Sequence changes in a minibinder against a Streptomyces recombinase domain protein

The target is a resolvase/invertase-type recombinase catalytic domain-containing protein from Streptomyces.

Target sequence: MKQISIARVAAADRRVRVGRYTLVDPGGDPADRLAETHTLVRRHGWQAPITTFDSTGMTDPAIRPQIARLYGAICRKEIDGIVAVSRIDISAFHSVYGDTLAAIRSRGGFLALVRSETTL

Starting binder sequence: MSERKKKLIAQAEELLSILREKGVNIDIDLSLLTEDELDDMVDTLRNAYREGNYELAVYMAKALERKAKARQ

Predicted complex (target, then binder):
Amino acid sequence: MKQISIARVAAADRRVRVGRYTLVDPGGDPADRLAETHTLVRRHGWQAPITTFDSTGMTDPAIRPQIARLYGAICRKEIDGIVAVSRIDISAFHSVYGDTLAAIRSRGGFLALVRSETTL
Amino acid sequence: MSERKKKLIAQAEELLSILREKGVNIDIDLSLLTEDELDDMVDTLRNAYREGNYELAVYMAKALERKAKARQ
Repeated sequence: MKQISIARVAAADRRVRVGRYTLVDPGGDPADRLAETHTLVRRHGWQAPITTFDSTGMTDPAIRPQIARLYGAICRKEIDGIVAVSRIDISAFHSVYGDTLAAIRSRGGFLALVRSETTL
Repeated sequence: MSERKKKLIAQAEELLSILREKGVNIDIDLSLLTEDELDDMVDTLRNAYREGNYELAVYMAKALERKAKARQ
């Protein structure tokens, strides 16, 4: 439950910190999708000390350099979660998306999407 | 123009000067951007520079340049 991780931060009386993230194809422009994540971050009053993207196209999230960096930042307690636009920033494949979400949660983090999980 | 927007414009000008020093040709009328766009720009550029992610900084600056020019 993502409420548990957010409630833990609130109990520590500090602002939630997130990494803003998107996935693009090689040579793709991440700016518009990252702008969507900014809107969500401001709506919640969160901090975003990391804003980044991978330009690998659809690859296994476990081997993408920038999302891997965000996993490490969660482990080191530098951020509490990741904000992306939609599940396609992680994977169009349900099993890979689910594995990634579990990996984030196992590190004590959360994943928030601007668009619902059923929207690409 | 609000005082918050004036402050954001001043901050954005400082951050854009870094790209210009690196030879990036950026010509943005910042008054044509919204407060939210300016806030995103300042936050994103500051974080990008701190991490050495100049590719992201250029993408963001160019995207906002296109938006401002479309509003002229």

All structures and outcomes here are computed predictions, not measurements, and real binding may differ.

Design 1 makes the change Glu55→Asn in binder helix 3, where the glutamate rests against target Phe53. With this change, predicted binding gets worse, and the starting sequence remains the baseline. No reliable binding pose emerges. The shorter asparagine may offer the aromatic ring too little hydrocarbon surface.

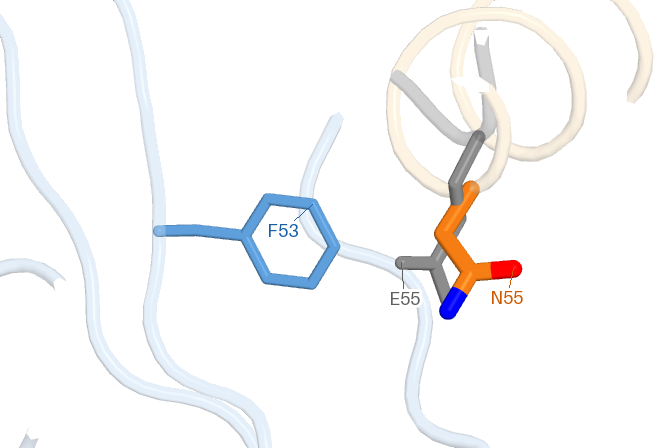
Binder Glu55→Asn beside target Phe53, with the old side chain gray, the new one orange and the target blue. In every panel, a dashed line is a polar contact in that particular model; a bond that most other predictions lack is treated as absent in the text.

Design 2 carries Asp40→Phe/Asn47→Asp in helix 2. Asp40 forms a salt bridge with target Arg20 and touches target His38, while Asn47 hydrogen-bonds to the backbone of target Ala48. This binder is expected to attach less firmly. Its placement is uncertain, and losing either the charge pair or the amide's hydrogen-bond donor could be responsible.

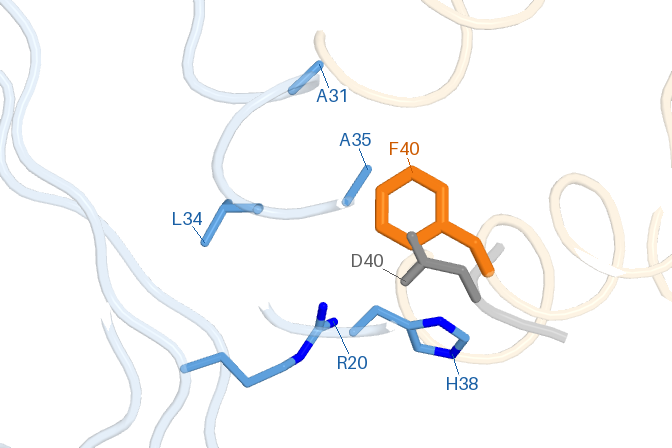
Binder Asp40→Phe with target Arg20, Leu34, Ala35 and His38.

Design 3, Asp43→Leu/Glu55→His, replaces another acidic partner of target Arg20 and the glutamate beside target Phe53. Against the baseline, the prediction is worse. No dependable complex is obtained, but removing acids plausibly weakens attraction to this arginine-bearing surface.

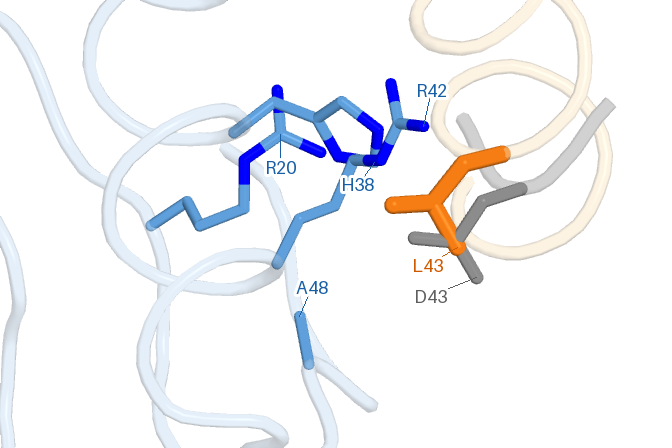
Binder Asp43→Leu with target Arg20, His38, Arg42 and Ala48.

Design 4 introduces Arg50→Lys/Glu51→Asp in helix 2. Arg50 hydrogen-bonds to the backbone of target Pro49, and Glu51 pairs with target Arg69. Here, modelled binding gets far better, and this design becomes the baseline. Asp51 keeps the salt bridge, whereas Lys50 has no persistent target contact. Smaller side chains of the same charge may fit more easily, though the contacts do not explain the gain and neither change is isolated.

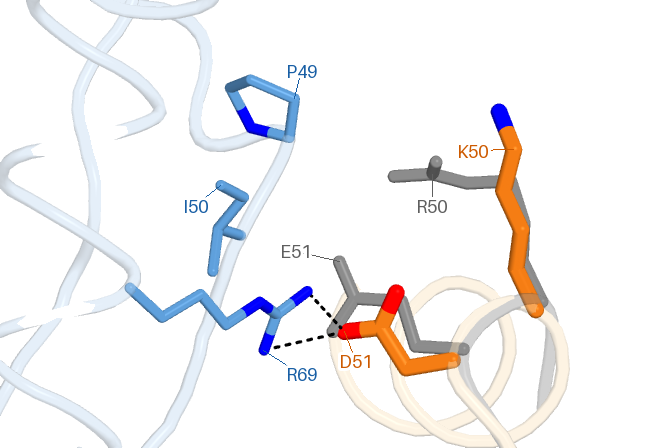
Binder Arg50→Lys/Glu51→Asp with target Pro49, Ile50 and Arg69.

Design 5 adds Met41→Leu/Lys62→Arg/Ala63→Ser. Met41 in helix 2 and Lys62 in helix 3 make no lasting target contact, and Ala63 only grazes target Ala31. The binder is predicted to attach more firmly, and all three changes enter the baseline. Leu41 and Arg62 remain disengaged, while Ser63 brushes target Ala31 and Asp32. A small hydroxyl may suit that polar edge, but effects within the binder are also possible.

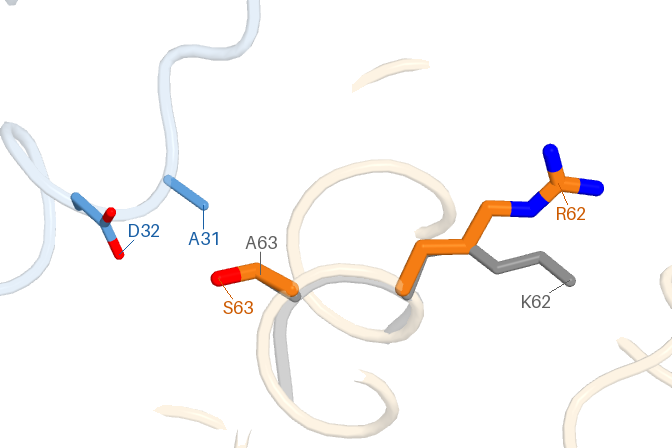
Binder Lys62→Arg/Ala63→Ser with target Ala31 and Asp32.

Design 6 combines Lys7→Arg/Met60→Lys/Ser63→Ala. Lys7 in helix 1 has no regular target partner, Met60 and Ser63 lightly touch target Ala31, and Ser63 also reaches target Asp32. Relative to the baseline, the computed result is worse. Lys60 grazes target Ala31 and Ala35, and binder Leu56 gains target Leu34, but binder Thr44 and Asn47 lose their hydrogen bonds to target Arg20 and Ala48. This suggests a small shift at the expense of helix 2.

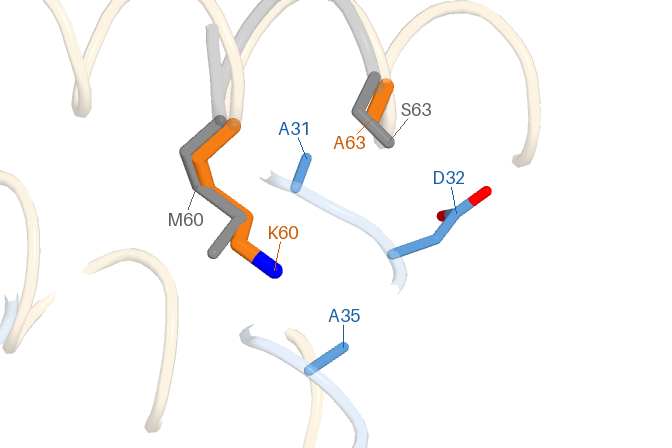
Binder Met60→Lys/Ser63→Ala with target Ala31, Asp32 and Ala35.

Design 7, Asp40→Phe/Asp51→Asn, replaces acids paired with target Arg20 and Arg69, respectively. For this pair, predicted binding gets far worse. Phe40 lies against target Leu34, Ala35 and His38, and Asn51 hydrogen-bonds to target Arg69 and the Pro49 backbone. Binder Asp43 and Asn47 also gain contacts, yet these apparently cannot make up for the lost salt bridges.

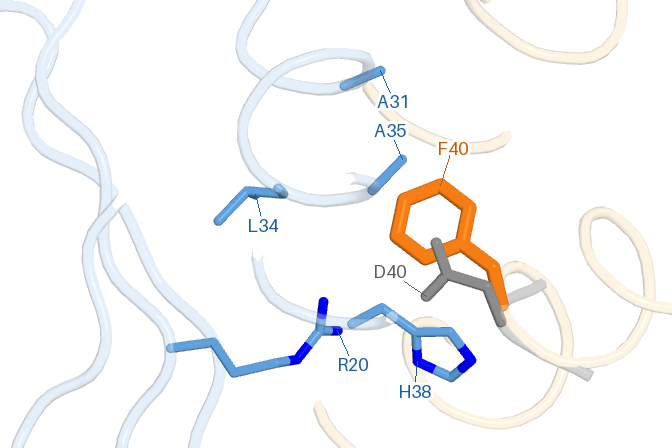
Binder Asp40→Phe with target Arg20, Ala31, Leu34, Ala35 and His38.

Design 8 carries Asp39→Pro/Tyr59→Trp. Asp39 in helix 2 hydrogen-bonds to target His38 and pairs with target Arg42. Tyr59 in helix 3 lies against target Phe53 and the Gly28–Pro30 loop, hydrogen-bonding to the Gly28 backbone. The binder is expected to hold far less firmly, and its position is unresolved. Proline may distort helix 2, and the bulkier tryptophan lacks the tyrosine hydroxyl.

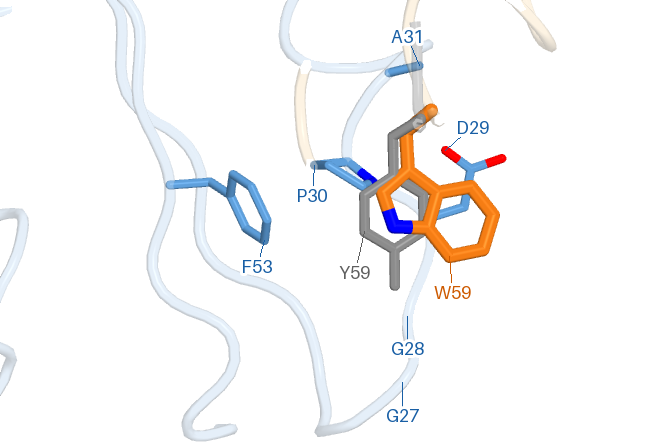
Binder Tyr59→Trp with target Gly27 through Ala31 and Phe53.

Design 9 makes Asp40→Glu/Asp51→Glu/Leu56→Ser. The aspartates pair with target Arg20 and Arg69, and Leu56 in helix 3 covers target strand residues Thr51 and Phe53. The prediction is about level with the baseline, which is retained. Both glutamates preserve the salt bridges, suggesting that charge matters more than length. Ser56 loses target Phe53 but hydrogen-bonds to the target Thr51 backbone, while binder Tyr59 releases target Gly28, so gains and losses may cancel.

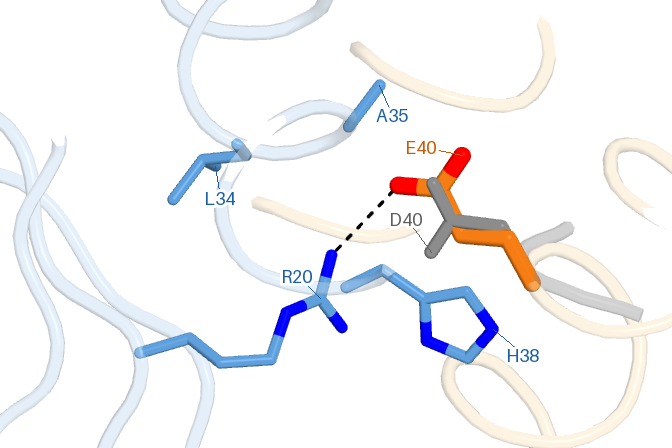
Binder Asp40→Glu with target Arg20, Leu34, Ala35 and His38.

Design 10 makes the single change Tyr59→Pro, replacing the ring that spans the target's Gly28–Pro30 loop and Phe53. In this case, modelled binding gets far worse, with no well-defined pose. Proline removes the aromatic surface and hydroxyl and probably disturbs helix 3, so damage to packing and to folding cannot be separated.

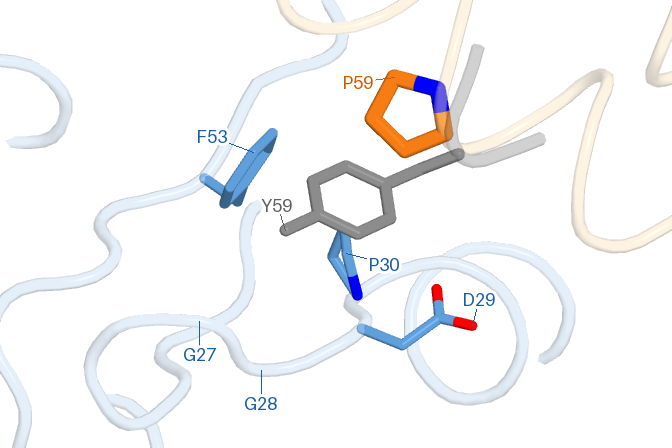
Binder Tyr59→Pro with target Gly27 through Pro30 and Phe53.

Design 11 combines Asp39→Glu/Leu56→Phe/Tyr59→Leu. Asp39 engages target His38 and Arg42, while Leu56 and Tyr59 share target Phe53. So changed, the binder is predicted to attach far less firmly. Glu39 keeps the salt bridge without the hydrogen bond to target His38, Phe56 meets target Pro30, Leu34 and Thr51, and Leu59 retains only target Pro30 and Phe53. Binder Thr44 and Glu55 lose their contacts, and binder Arg4 approaches the like-charged target Arg42. A poorer grip on the loop is one likely contributor.

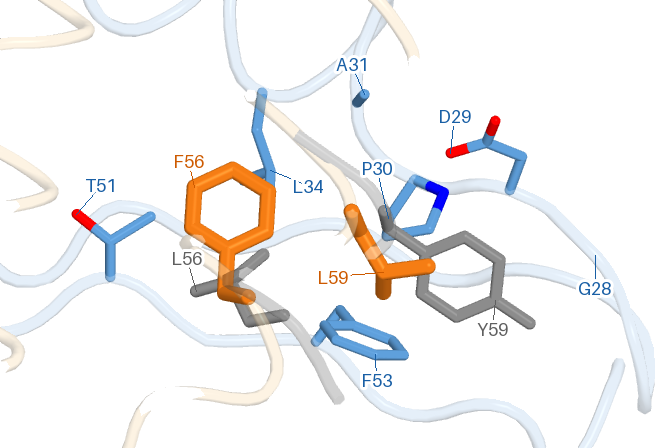
Binder Leu56→Phe/Tyr59→Leu with target Gly28, Pro30, Leu34, Thr51 and Phe53.

Design 12, Asp39→Tyr/Tyr59→Arg/Arg66→Asp, alters the partner of target Arg42, the ring against the target loop, and the helix 3 arginine paired with target Asp29. Compared with the baseline, the computed outcome is far worse. No trustworthy pose is found. Both charge pairs are forfeited, and Asp66 may well repel target Asp29.

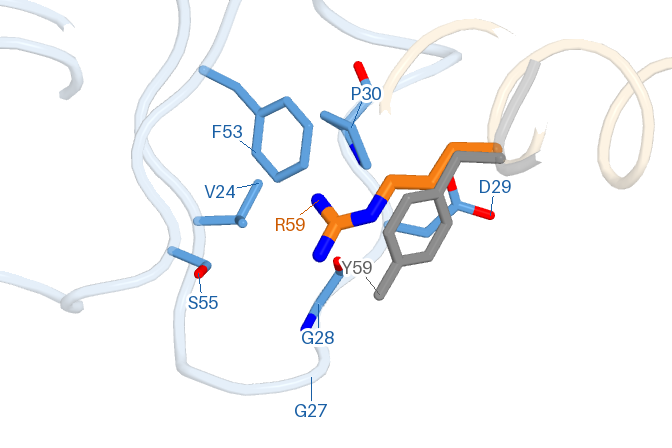
Binder Tyr59→Arg, overlaid on the baseline pose, with target Gly27 through Pro30 and Phe53.

Design 13 carries Asp51→Asn/Ser63→Phe. Asp51 pairs with target Arg69, and Ser63 skims target Ala31 and Asp32. With these changes, expected binding gets far worse, and the binder cannot be placed reliably. Neutralizing position 51 may be costly, as design 7 also suggests, and phenylalanine may crowd the target helix.

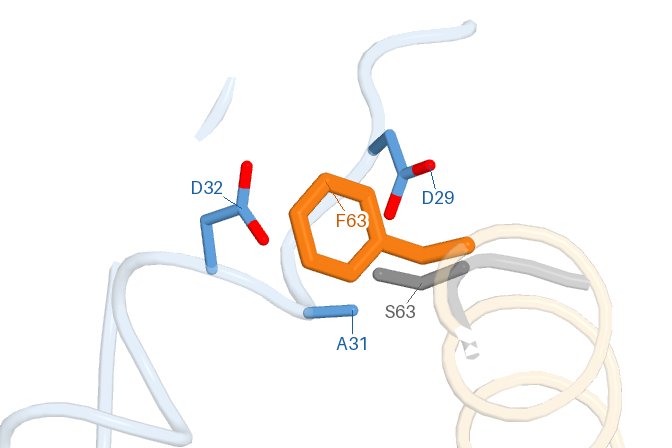
Binder Ser63→Phe, overlaid on the baseline pose, with target Asp29, Ala31 and Asp32.

Design 14 introduces Asp39→Thr/Leu56→Tyr. Asp39 contacts target His38 and Arg42, and Leu56 contacts target Thr51 and Phe53. The binder is modelled as attaching less firmly. Tyr56 keeps the leucine's partners and adds target Pro30 and Leu34, but Thr39 disengages, and binder Asp36 pairs with target Arg42 instead. Binder Thr44 and Asn47 lose their hydrogen bonds, so a loosened helix 2 may outweigh the added packing.

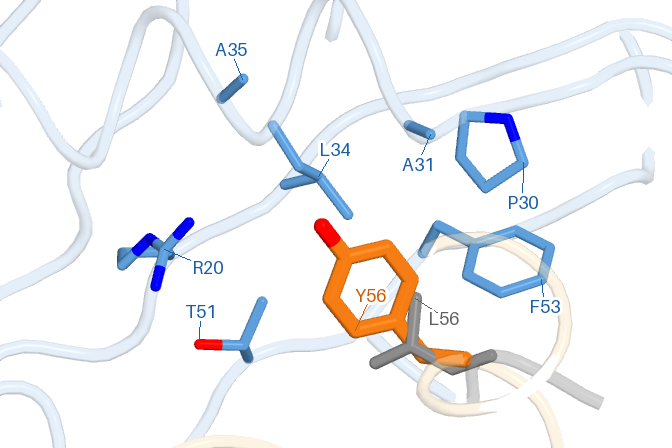
Binder Leu56→Tyr with target Pro30, Leu34, Thr51 and Phe53.

Design 15 makes Leu56→Val/Ser63→Leu/Lys67→Tyr along helix 3. Leu56 sits on the target strand, Ser63 borders target Ala31 and Asp32, and Lys67 forms a salt bridge with that aspartate. Against the baseline, the prediction is far worse. The binder adopts a different pose, with Val56 on target Leu120, Leu63 on target Leu23, Gly57 and Met58, and Tyr67 on target Met58 and Phe93. The more hydrophobic face seemingly no longer matches the original site.

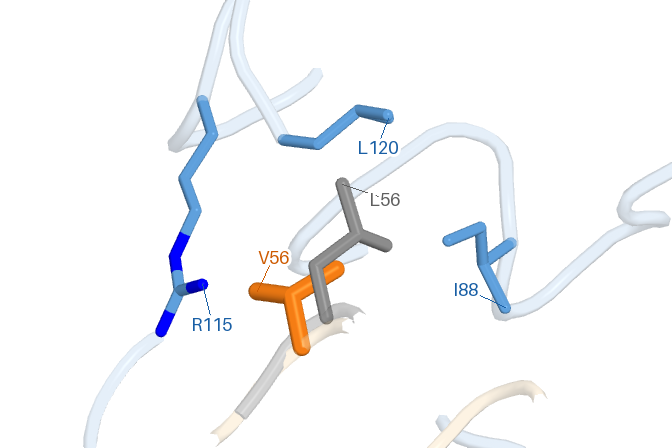
Binder Leu56→Val, with the baseline overlaid on this design's pose, and target Ile88, Arg115 and Leu120.

Design 16, Lys50→Arg/Ser63→Ala, restores two starting residues. Lys50 only brushes target Pro49, as Ser63 does target Ala31 and Asp32. On reversion, predicted binding gets far worse. Arg50 regains its hydrogen bond to the target Pro49 backbone, and Ala63 grazes only target Ala31. These contacts do not account for the loss, although the result fits a preference for Lys50, Ser63 or both.

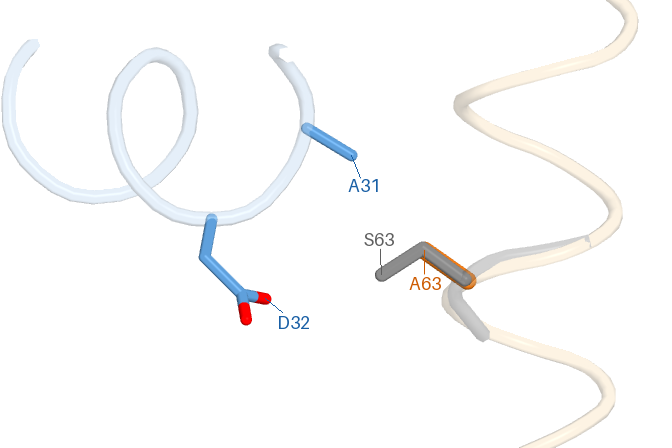
Binder Ser63→Ala with target Ala31 and Asp32.

Design 17 combines Asp39→Tyr/Asn47→Phe/Lys67→His. Asp39 and Lys67 pair with target Arg42 and Asp32, while Asn47 bonds to the target Ala48 backbone and touches target Pro49. This binder is expected to attach far less firmly, and no clear arrangement is obtained. The substituted rings probably cannot reproduce the polar contacts that position both helices.

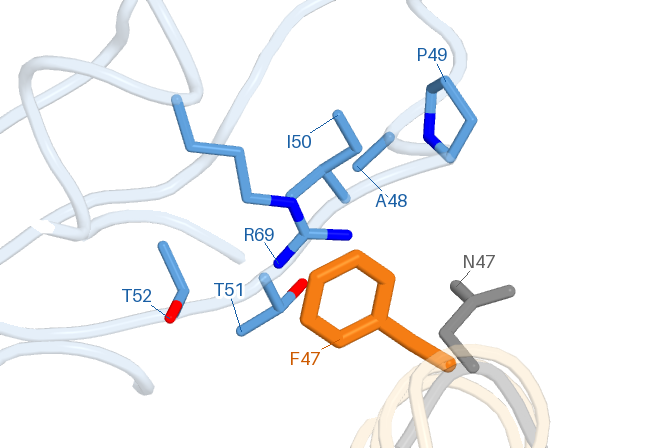
Binder Asn47→Phe, overlaid on the baseline pose, with target Ala48 through Thr52 and Arg69.

Design 18 makes Leu64→Ala at a helix 3 position without sustained target contact. Relative to the baseline, the computed result is far better, and the change is kept. Ala64 does not engage the target either, but binder Lys50 and Tyr59 gain hydrogen bonds to the backbones of target Pro49 and Gly27, and binder Met60 settles onto target Ala31. The smaller side chain may let the helices repack and sit more snugly on the target.

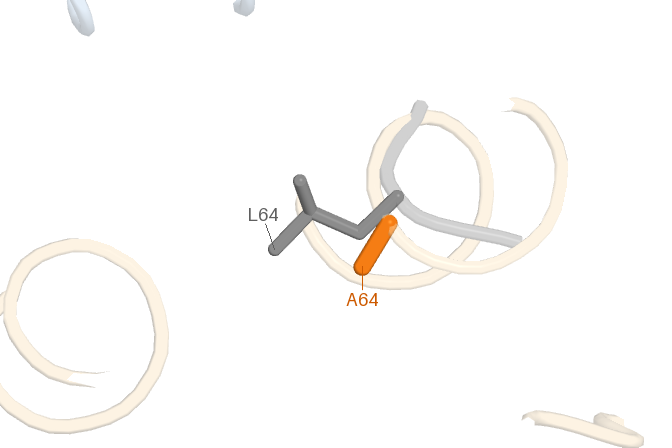
Binder Leu64→Ala, with no target residue near enough to be drawn.

Design 18 is the best overall and is predicted to bind far better than the start. It carries Met41→Leu/Arg50→Lys/Glu51→Asp/Lys62→Arg/Ala63→Ser/Leu64→Ala, and its interface is modelled with confidence.

Final binder sequence: MSERKKKLIAQAEELLSILREKGVNIDIDLSLLTEDELDDLVDTLRNAYKDGNYELAVYMARSAERKAKARQ

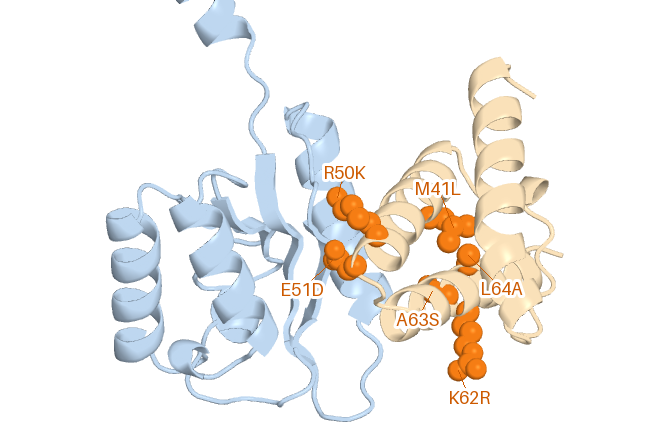
The final complex, with the target pale blue, the binder pale orange and side chains that differ from the start as orange spheres.

The predictions favor an acidic helix 2, with binder Asp39, Asp40 and Asp43 facing target Arg20, His38 and Arg42, and binder Asp51 paired with target Arg69. Glutamate appears tolerable at positions 40 and 51 in the one combination examined. Binder Thr44, Asn47 and Lys50 supply hydrogen bonds. On helix 3, the favored arrangement has Glu55, Leu56 and Tyr59 around target Phe53, the tyrosine also bonding to the target loop backbone, and Met60 on target Ala31. Binder Arg66 and Lys67 complement target Asp29 and Asp32.

The predictions also favor small residues at binder positions 63 and 64, although only alanine at 64 is supported by an isolated change. They disfavor designs that neutralize the interface acids, replace Tyr59, put proline in the helices or place bulky hydrophobic groups at polar positions, with most of this evidence coming from combined changes. The predicted gains come from modest changes at or outside the edge of the interface that leave its charge pairs intact.